# Mutating a nanobody against a streptococcal UPF0342 protein

The target is the UPF0342 protein NCTC8184_01019 from Streptococcus. Its binding site is mostly helical, mixing methionines and other nonpolar residues with glutamines, serines and charged side chains. The binder is a 118-residue nanobody.

Target sequence: MANVYDLANELERAVRALPEYQAVLTAKAAIENDADAQVLWQDFLATQSKVQEMMQSGQMPSQEEQDEMSKLGEKIESNDLLKVYFDQQQRLSVYMSDIEKIVFAPMQDLM

Starting nanobody: EVQLVESGGGLVQPGGSLRLSCAASGFKRPFYYSSWVRQAPGKGLEWIGRINDDGSTSYNPSLQSLVTISRDNSKNTLYLQMNSLRAEDTATYYCARSLSYDGFFDYWGQGTTVTVSS

In silico complex, binder last:
């Protein structure tokens, strides 16, 4: 008899088995193995952390900070390996969005 | 050059509705995750929701019943519909774009101000 935790573990395994999930893993590995792509990836992660901190503190990025972020965005969008990563992540995100709606539908009924 | 320009803000009475627009230009990729974020006076930034390239949406659970995000691809425009507005919805509303799902924002607009007052 399956309990809710067994079903959750089955769902996790099913997500990891998706061709879309495996494609993101492959794209991430390609970035990790390319020196230029890895530098851009680290810069992207640093910017993500900075924006997260700004959102938590209620600060908007200054115009200068926004300009710097846009310049980095152009470099990221021009790198073939990062392009593949974001394209594959987009494909996976459709599944994740659908799964989230299903899993959290009961919580919406209690609000 | 990339540009996000919000419009449609203004003064609205409690209980009223308002639709905000965000016009995008100069972007090179076929898609970006587009979000609305707001900041009430003296408060932190609050994420409202996101729309994906395929039109699917995700919302801040605390705001989900109050807002609807939509877009018009022919006009490169993102919309935020807000209903049953209260004084606490007074804020500057920004549109923003990210490269990754659930990522933080790479591109920001200048904001449009909504004031809910009698």
């Amino acid at each position: 008899m399956a309990n809710v935790y067994d079903l959750a573990n089955e769902l996790e395994r099913a997500v990891r088995a998706l061709p879309e999930y495996q494609a993101v893993l492959t794209a991430k590995a390609a970035i990790e193995n390319d020196a230029d792509a890895q530098v851009l990836w680290q810069d992207f992660l640093a910017t993500q952390s900075k924006v997260q901190e700004m959102m938590q503190s209620g600060q908007m990025p200054s115009q200068e900070e926004q300009d710097e972020m846009s310049k980095l965005g152009e470099k990221i969008e021009s790198n073939d390996l990062l392009k593949v990563y974001f394209d594959q992540q987009q494909r996976l995100s459709v599944y994740m969005s659908d799964i989230e709606k299903i899993v959290f539908a009961p919580m919406q009924d209690l609000m | 050059e990339v540009q996000l320009v919000e419009s449609g803000g203004g003064l609205v009475q409690p209980g009223g509705s308002l639709r905000l627009s965000c016009a995008a230009s100069g972007f090179k990729r076929p898609f970006y995750y587009s979000s609305w974020v707001r900041q009430a006076p003296g408060k932190g930034l609050e994420w409202i929701g996101r729309i994906n390239d395929d039109g699917s949406t995700s919302y801040n659970p605390s705001l989900q019943s109050l807002v609807t995000i939509s877009r018009d691809n022919s006009k490169n425009t993102l919309y935020l519909q807000m209903n049953s507005l209260r004084a606490e919805d007074t804020a500057t509303y920004y549109c923003a774009r990210s490269l990754s799902y659930d990522g933080f924002f790479d591109y920001w607009g200048q904001g449009t101000t909504v004031t809910v007052s009698s």

Numbering is sequential along each chain and follows no antibody scheme. At the start, the binder's CDR1 and CDR2 loops lie around target Glu77, Asp87 and Gln90. CDR3 meets target Gln48, Met55 and Phe86, and the framework covers target Met60.

All structures and binding outcomes here are computed predictions, not measurements. Each variant is built on and compared with the running best, initially the starting nanobody.

## D53L + D54S

Does D53L + D54S make a better, worse or equivalent binder?

Result: A far worse binder is predicted, and the pair is dropped.

In CDR2, Asp53 hydrogen-bonds to target Gln90, whereas Leu53 can only rest against it. Binder position 54 grazes target Val94 either way. Binder Phe31 also leaves target Gln90, and binder Tyr101 loses its hydrogen bond to target Glu100. Lost polar contacts may contribute, but neither mutation is isolated.

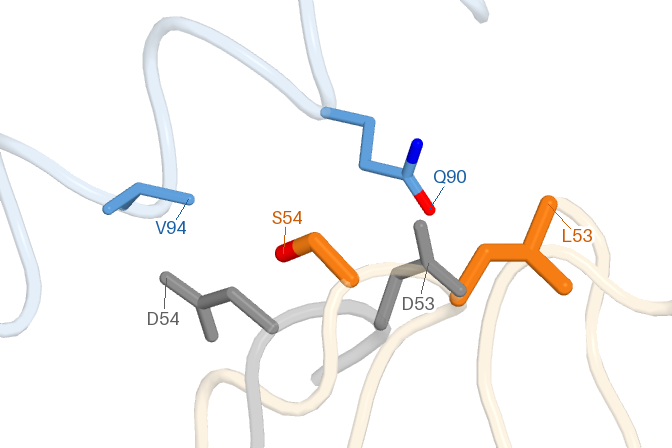
D53L + D54S near target Gln90 and Val94, with old side chains gray, new ones orange and target residues blue. In every panel, a dashed line is a polar contact in that particular model; only those that persist from model to model count as bonds in the text.

## R29Y + G103K

Is R29Y + G103K a gain or a loss for binding?

Result: A large predicted loss, so the starting design stays.

The variant cannot be placed reliably on the target. CDR1's Arg29 forms a salt bridge with target Asp87 that tyrosine cannot reproduce. In CDR3, lysine adds bulk and charge where Gly103 just brushes target Gln48. Either change could be responsible.

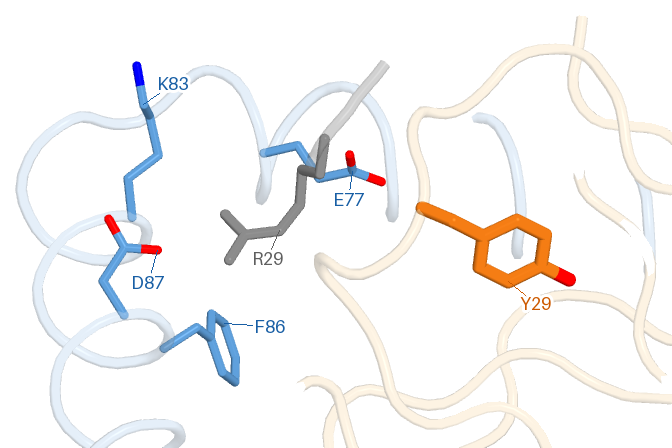
R29Y laid onto the earlier design's pose, beside target Glu77, Lys83, Phe86 and Asp87.

## Y33F + S56N

Is it true that Y33F + S56N impairs recognition of the target?

Result: Not true; predicted recognition stays about steady. The pair is not kept.

Without the hydroxyl, CDR1's Phe33 loses a hydrogen bond to target Ser93 but lies against both it and target Gln90. CDR2's Asn56 reaches further than serine, touching target Val94 and hydrogen-bonding to target Ser97 and Asp98. Gains and losses, including shifts at neighboring residues, may cancel.

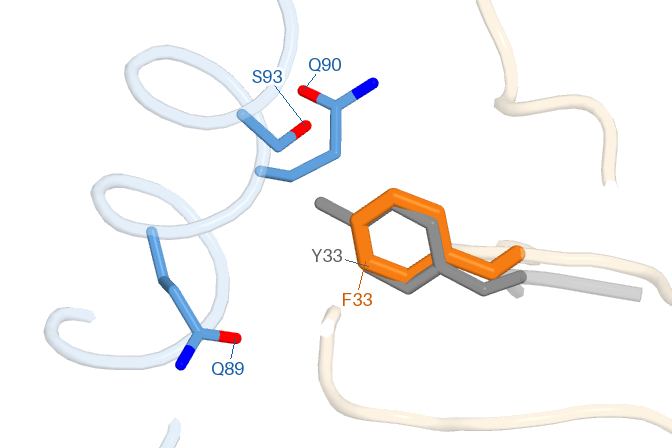
Y33F beside target Gln89, Gln90 and Ser93.

## L99I + F104H

With L99I + F104H in the binder, is the complex more or less stable?

Result: Much less stable in the model, and both mutations are discarded.

No dependable binding arrangement emerges. In the running best's CDR3, Leu99 sits against target Glu77 and Phe86, and Phe104 against target Gln48, Val51, Gln52 and Met55. Isoleucine branches closer to the backbone, and histidine is smaller and more polar than phenylalanine, so either might spoil this fit.

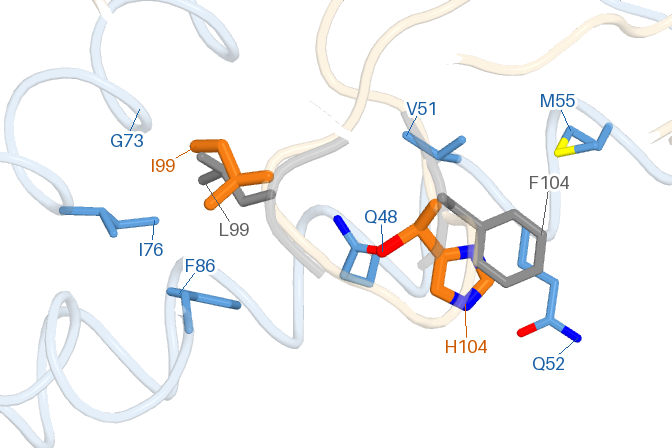
L99I + F104H among target Gln48, Val51, Met55, Ile76 and Phe86.

## Y33H + S100Q

Does Y33H + S100Q strengthen, weaken or preserve binding?

Result: It weakens binding greatly, by this prediction, and is not kept.

CDR1's Tyr33 contacts target Gln90 and Ser93, and CDR3's Ser100 fits against target Phe86. Histidine may fall short of those contacts, or glutamine may be too long for its space. The variant's placement is too uncertain to tell.

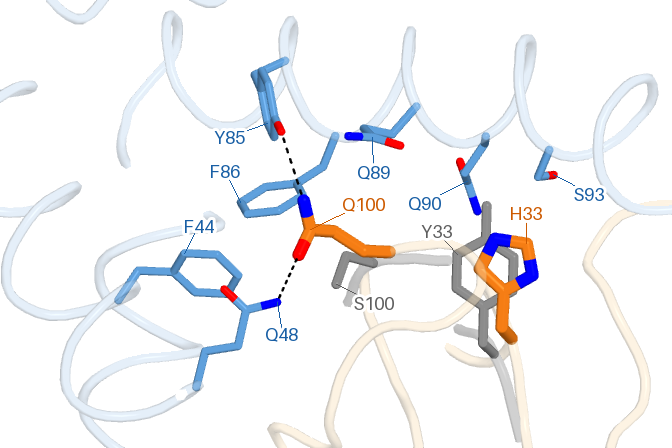
Y33H + S100Q near target Phe44, Phe86, Gln90 and Ser93.

## F31N + S58K

Where does F31N + S58K belong: stronger binder, weaker binder or no change?

Result: Essentially no predicted change, so the running best stands.

CDR1's Asn31 gives up most of phenylalanine's contact with target Gln90. In CDR2, where Ser58 only skims target Ser97, Lys58 forms a salt bridge with target Glu100. That bridge may offset the lost packing, which also includes binder Phe104 against target Gln48 and Met55.

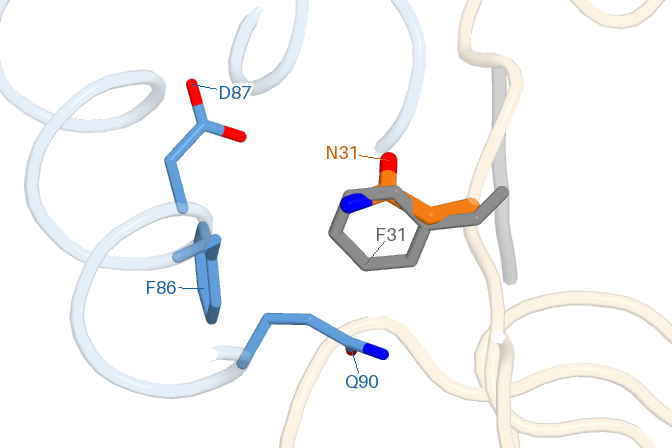
F31N beside target Phe86, Asp87 and Gln90.

## F31P + F104W

Is the binder better, worse or equivalent with F31P + F104W?

Result: Far worse, as computed, and the pair is set aside.

The model finds no convincing complex. Proline removes the CDR1 ring that touches target Gln90 and constrains the backbone. In CDR3, tryptophan may be too large for Phe104's place beside target Val51 and Met55.

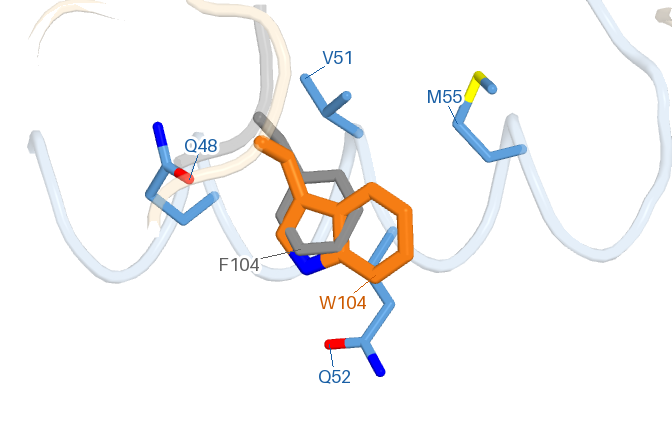
F104W beside target Gln48, Val51, Gln52 and Met55.

## Y32R + D102F

Does binding gain or lose from Y32R + D102F?

Result: A predicted gain, and this variant becomes the running best.

CDR1's Tyr32 hydrogen-bonds to target Glu77. The long, positive Arg32 instead forms salt bridges with both target Glu77 and Asp87 and lies along target Phe86 and Gln90, although it nears the like charge of target Lys83. Binder Arg29 loses its own bridge to target Asp87.

In CDR3, Phe102 removes a negative charge near target Glu100, and its backbone hydrogen-bonds to target Gln52. Both mutations plausibly improve the charge match.

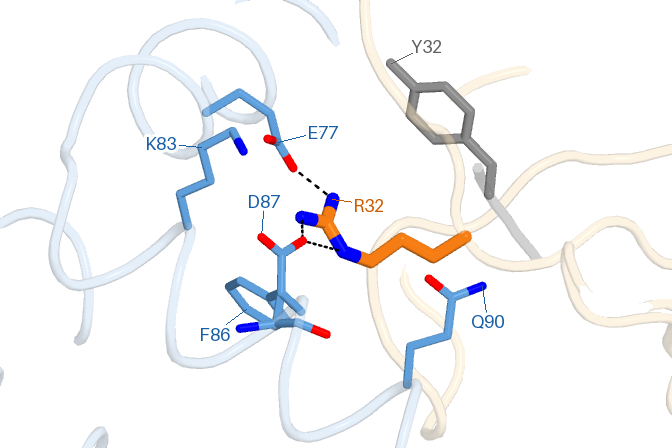
Y32R among target Glu77, Lys83, Phe86, Asp87 and Gln90.

## R32Y + T57D

R32Y + T57D impairs recognition of the target: true or not?

Result: True; predicted recognition is impaired, and the pair is dropped.

Restoring binder Tyr32 trades the salt bridges to target Glu77 and Asp87 for a hydrogen bond and packing with Glu77 alone. CDR2's Asp57 replaces threonine's hydrogen bonds to target Lys101 with a salt bridge. The decline suggests that Arg32 matters, though T57D may carry its own cost.

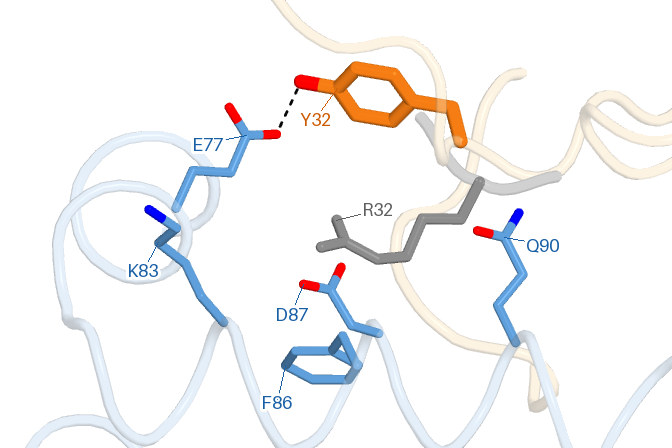
R32Y beside target Glu77, Phe86, Asp87 and Gln90.

## F105V + Y107F

Does F105V + Y107F leave the complex more or less stable?

Result: Far less stable, by prediction, so neither mutation stays.

In CDR3, Phe105 rests on target Met55, while the smaller Val105 makes a backbone hydrogen bond to target Gln48 instead. Binder Phe107 retains little of tyrosine's contact with target Ser70. Aromatic rings pair well with methionine, so losing that pairing may be part of the cost.

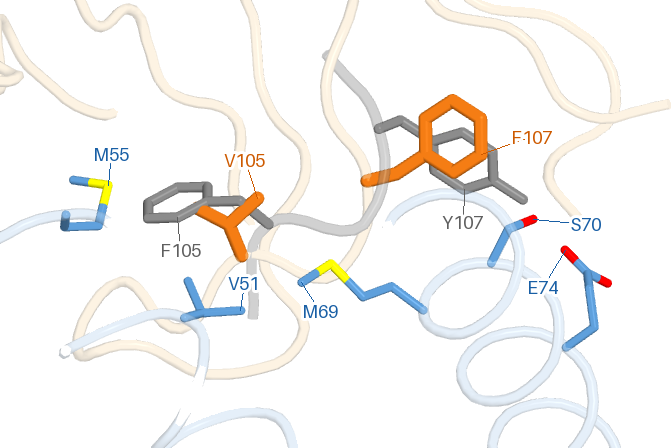
F105V + Y107F near target Val51, Met55, Ser70 and Glu74.

## L99W + F102I

What is the best estimate for L99W + F102I: binding strengthened, weakened or preserved?

Result: Greatly weakened, by this computed estimate. The running best is unchanged.

The variant has no trustworthy docked position. CDR3's Leu99 nestles among target Ile76, Glu77 and Phe86, where tryptophan may not fit. Binder Phe102 bonds to target Gln52 through its backbone, so the contacts say little about isoleucine's effect.

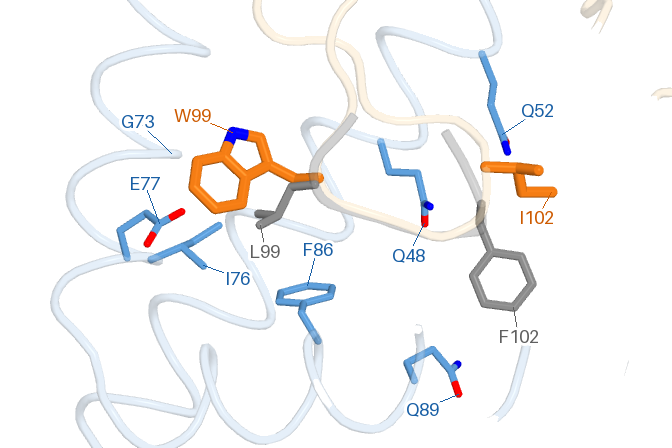
L99W + F102I near target Gln52, Ile76, Glu77 and Phe86.

## S34A + D53H

Does S34A + D53H count as a stronger binder, a weaker binder or no change?

Result: A stronger binder is predicted, and both mutations are carried forward.

CDR1 position 34 has no lasting target contact as serine or alanine, so any effect is probably indirect. CDR2's His53 lays its ring against target Gln90 in place of aspartate's hydrogen bond. Binder Asn52 gains a hydrogen bond to target Ser97, and framework Leu45 a backbone one to target Gly58.

Leucine at binder position 53 also touches target Gln90, yet its variant fares badly. Histidine's polarity may suit this spot better, but the accompanying mutations differ too.

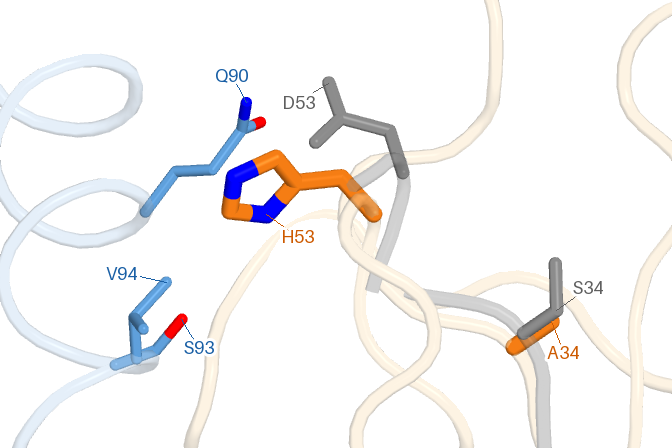
S34A + D53H with target Gln90, Ser93 and Val94.

## R29S + R32G

How does R29S + R32G rate: better, worse or equivalent?

Result: A worse binder in the model, so both arginines stay.

In CDR1, Arg29 now pairs with target Asp87, and Arg32 with target Glu77 and Asp87. Serine and glycine hardly reach the target, and Arg32's packing on target Phe86 and Gln90 disappears too. Binder Arg97 picks up a salt bridge to target Glu77, apparently too little to compensate.

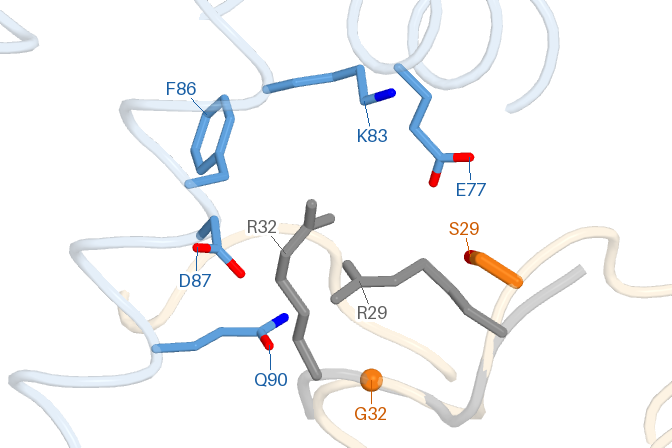
R29S + R32G beside target Glu77, Phe86, Asp87 and Gln90.

## N52F + F105Y

Would N52F + F105Y be a gain or a loss for binding?

Result: A computed gain, making this the running best.

In CDR2, Phe52 exchanges asparagine's hydrogen bond to target Ser97 for packing across target Ser93 and Ser97, whose small side chains may leave room for a ring. CDR3's Tyr105 keeps phenylalanine's contact with target Met55. Binder Arg32 also gains a hydrogen bond to the backbone of target Phe86. Neither mutation can be credited alone.

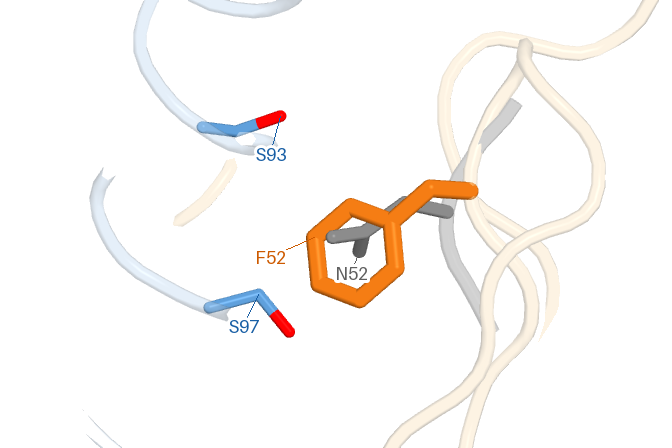
N52F beside target Ser93 and Ser97.

## S100T + G103S

Is it true that recognition suffers with S100T + G103S?

Result: True; predicted recognition suffers severely, and the pair is discarded.

No reliable complex forms in the model. CDR3's Ser100 touches target Phe44 and hydrogen-bonds to target Gln48, while Gly103 skims target Gln48 and Gln52. The loop may lack room for threonine's extra methyl group, or may need glycine's backbone freedom.

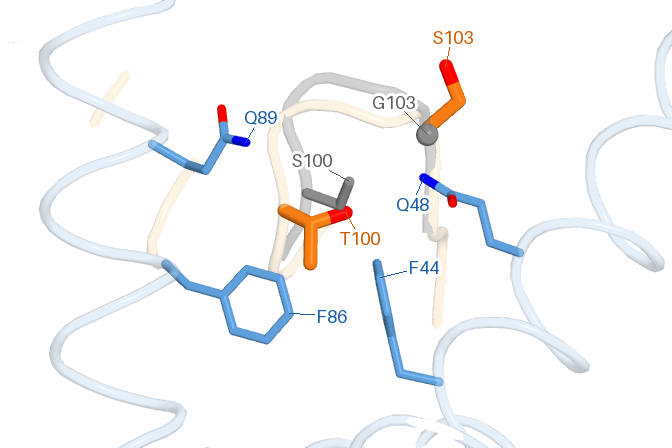
S100T + G103S near target Phe44, Gln48, Phe86 and Gln89.

## S56V + D106G

If S56V + D106G goes into the binder, is the complex more or less stable?

Result: It is predicted to be much less stable, and the running best stays.

CDR2's Ser56 only grazes target Val94, and CDR3's Asp106 lightly touches the target around Met69 and Ser70. These contacts do not explain why the variant cannot be placed with confidence. Glycine might loosen CDR3.

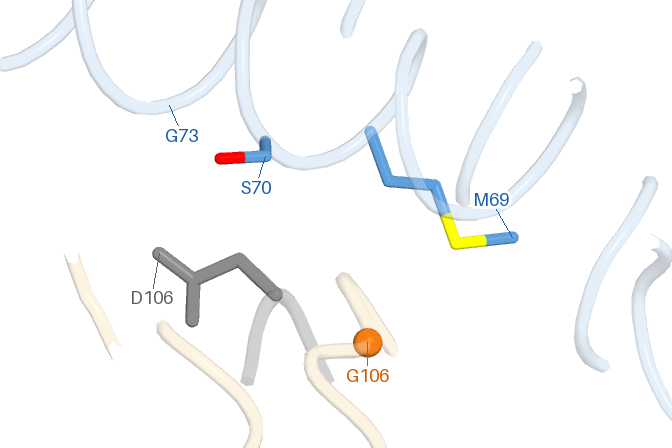
D106G beside target Met69, Ser70 and Gly73.

## Y33A + F102Y

Is binding strengthened, weakened or preserved by Y33A + F102Y?

Result: Sharply weakened, by this prediction, and neither mutation is kept.

CDR1's Tyr33 covers target Gln90 and Ser93 and hydrogen-bonds to the Gln90 backbone, while Ala33 holds no steady contact. CDR3's Tyr102 loses the backbone hydrogen bond to target Gln52. Variants with alanine or histidine at binder position 33 fare badly and the one with phenylalanine holds level, suggesting that a large ring matters more than the hydroxyl.

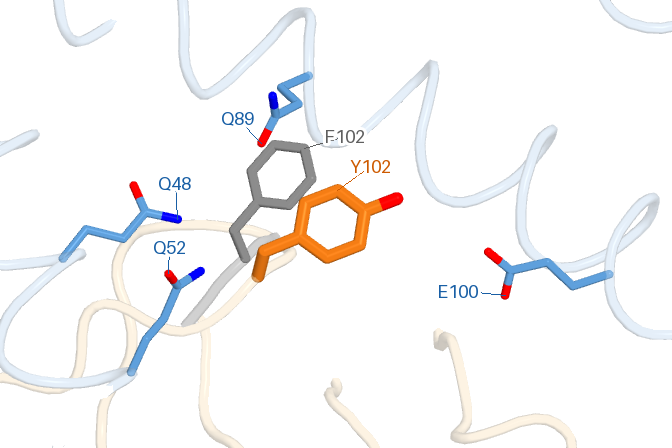
F102Y near target Gln48, Gln52, Gln89 and Glu100.

## The overall best design

The best design carries Y32R + S34A + N52F + D53H + D102F + F105Y. It is predicted to bind far better than the starting nanobody, with a confidently modeled interface.

Final sequence: EVQLVESGGGLVQPGGSLRLSCAASGFKRPFRYASWVRQAPGKGLEWIGRIFHDGSTSYNPSLQSLVTISRDNSKNTLYLQMNSLRAEDTATYYCARSLSYFGFYDYWGQGTTVTVSS

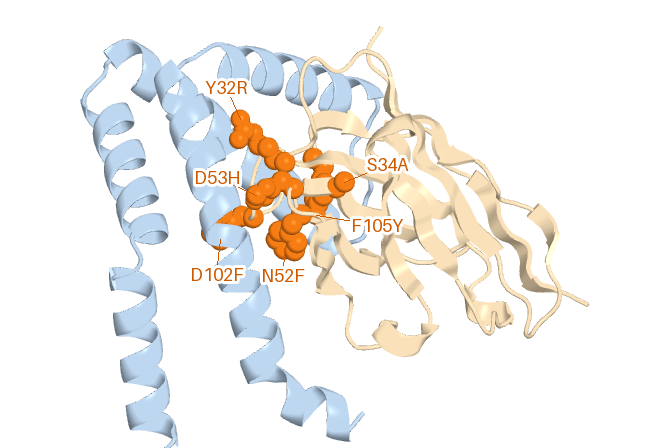
The whole final complex, with the target pale blue, the binder pale orange and side chains that differ from the start as orange spheres.

## What does this target want from a binder?

Because mutations come in pairs, preferences at single positions are inferences. The predictions favor arginines at binder positions 29 and 32, facing target Glu77 and Asp87. Along the target helix from Gln90 to Ser97, they favor rings on the binder: tyrosine or phenylalanine at 33, phenylalanine at 52 and histidine at 53.

In CDR3, they favor Leu99 against target Phe44, Ile76 and Phe86, and Phe104, which in the final complex lies among target Phe44, Met69 and Leu72. They also favor uncharged phenylalanine at binder position 102 and an aromatic ring at 105 for target Met55. Framework Leu45, Tyr94 and Trp108 cover target Met60, though no variant tests them.

The predictions disfavor variants that strip the CDR1 arginines, shrink the rings at binder positions 33 or 105, or reshape binder Leu99 or Phe104. They also argue for keeping CDR3's Ser100, Gly103 and Asp106, where even a residue with little target contact may help hold the loop in shape.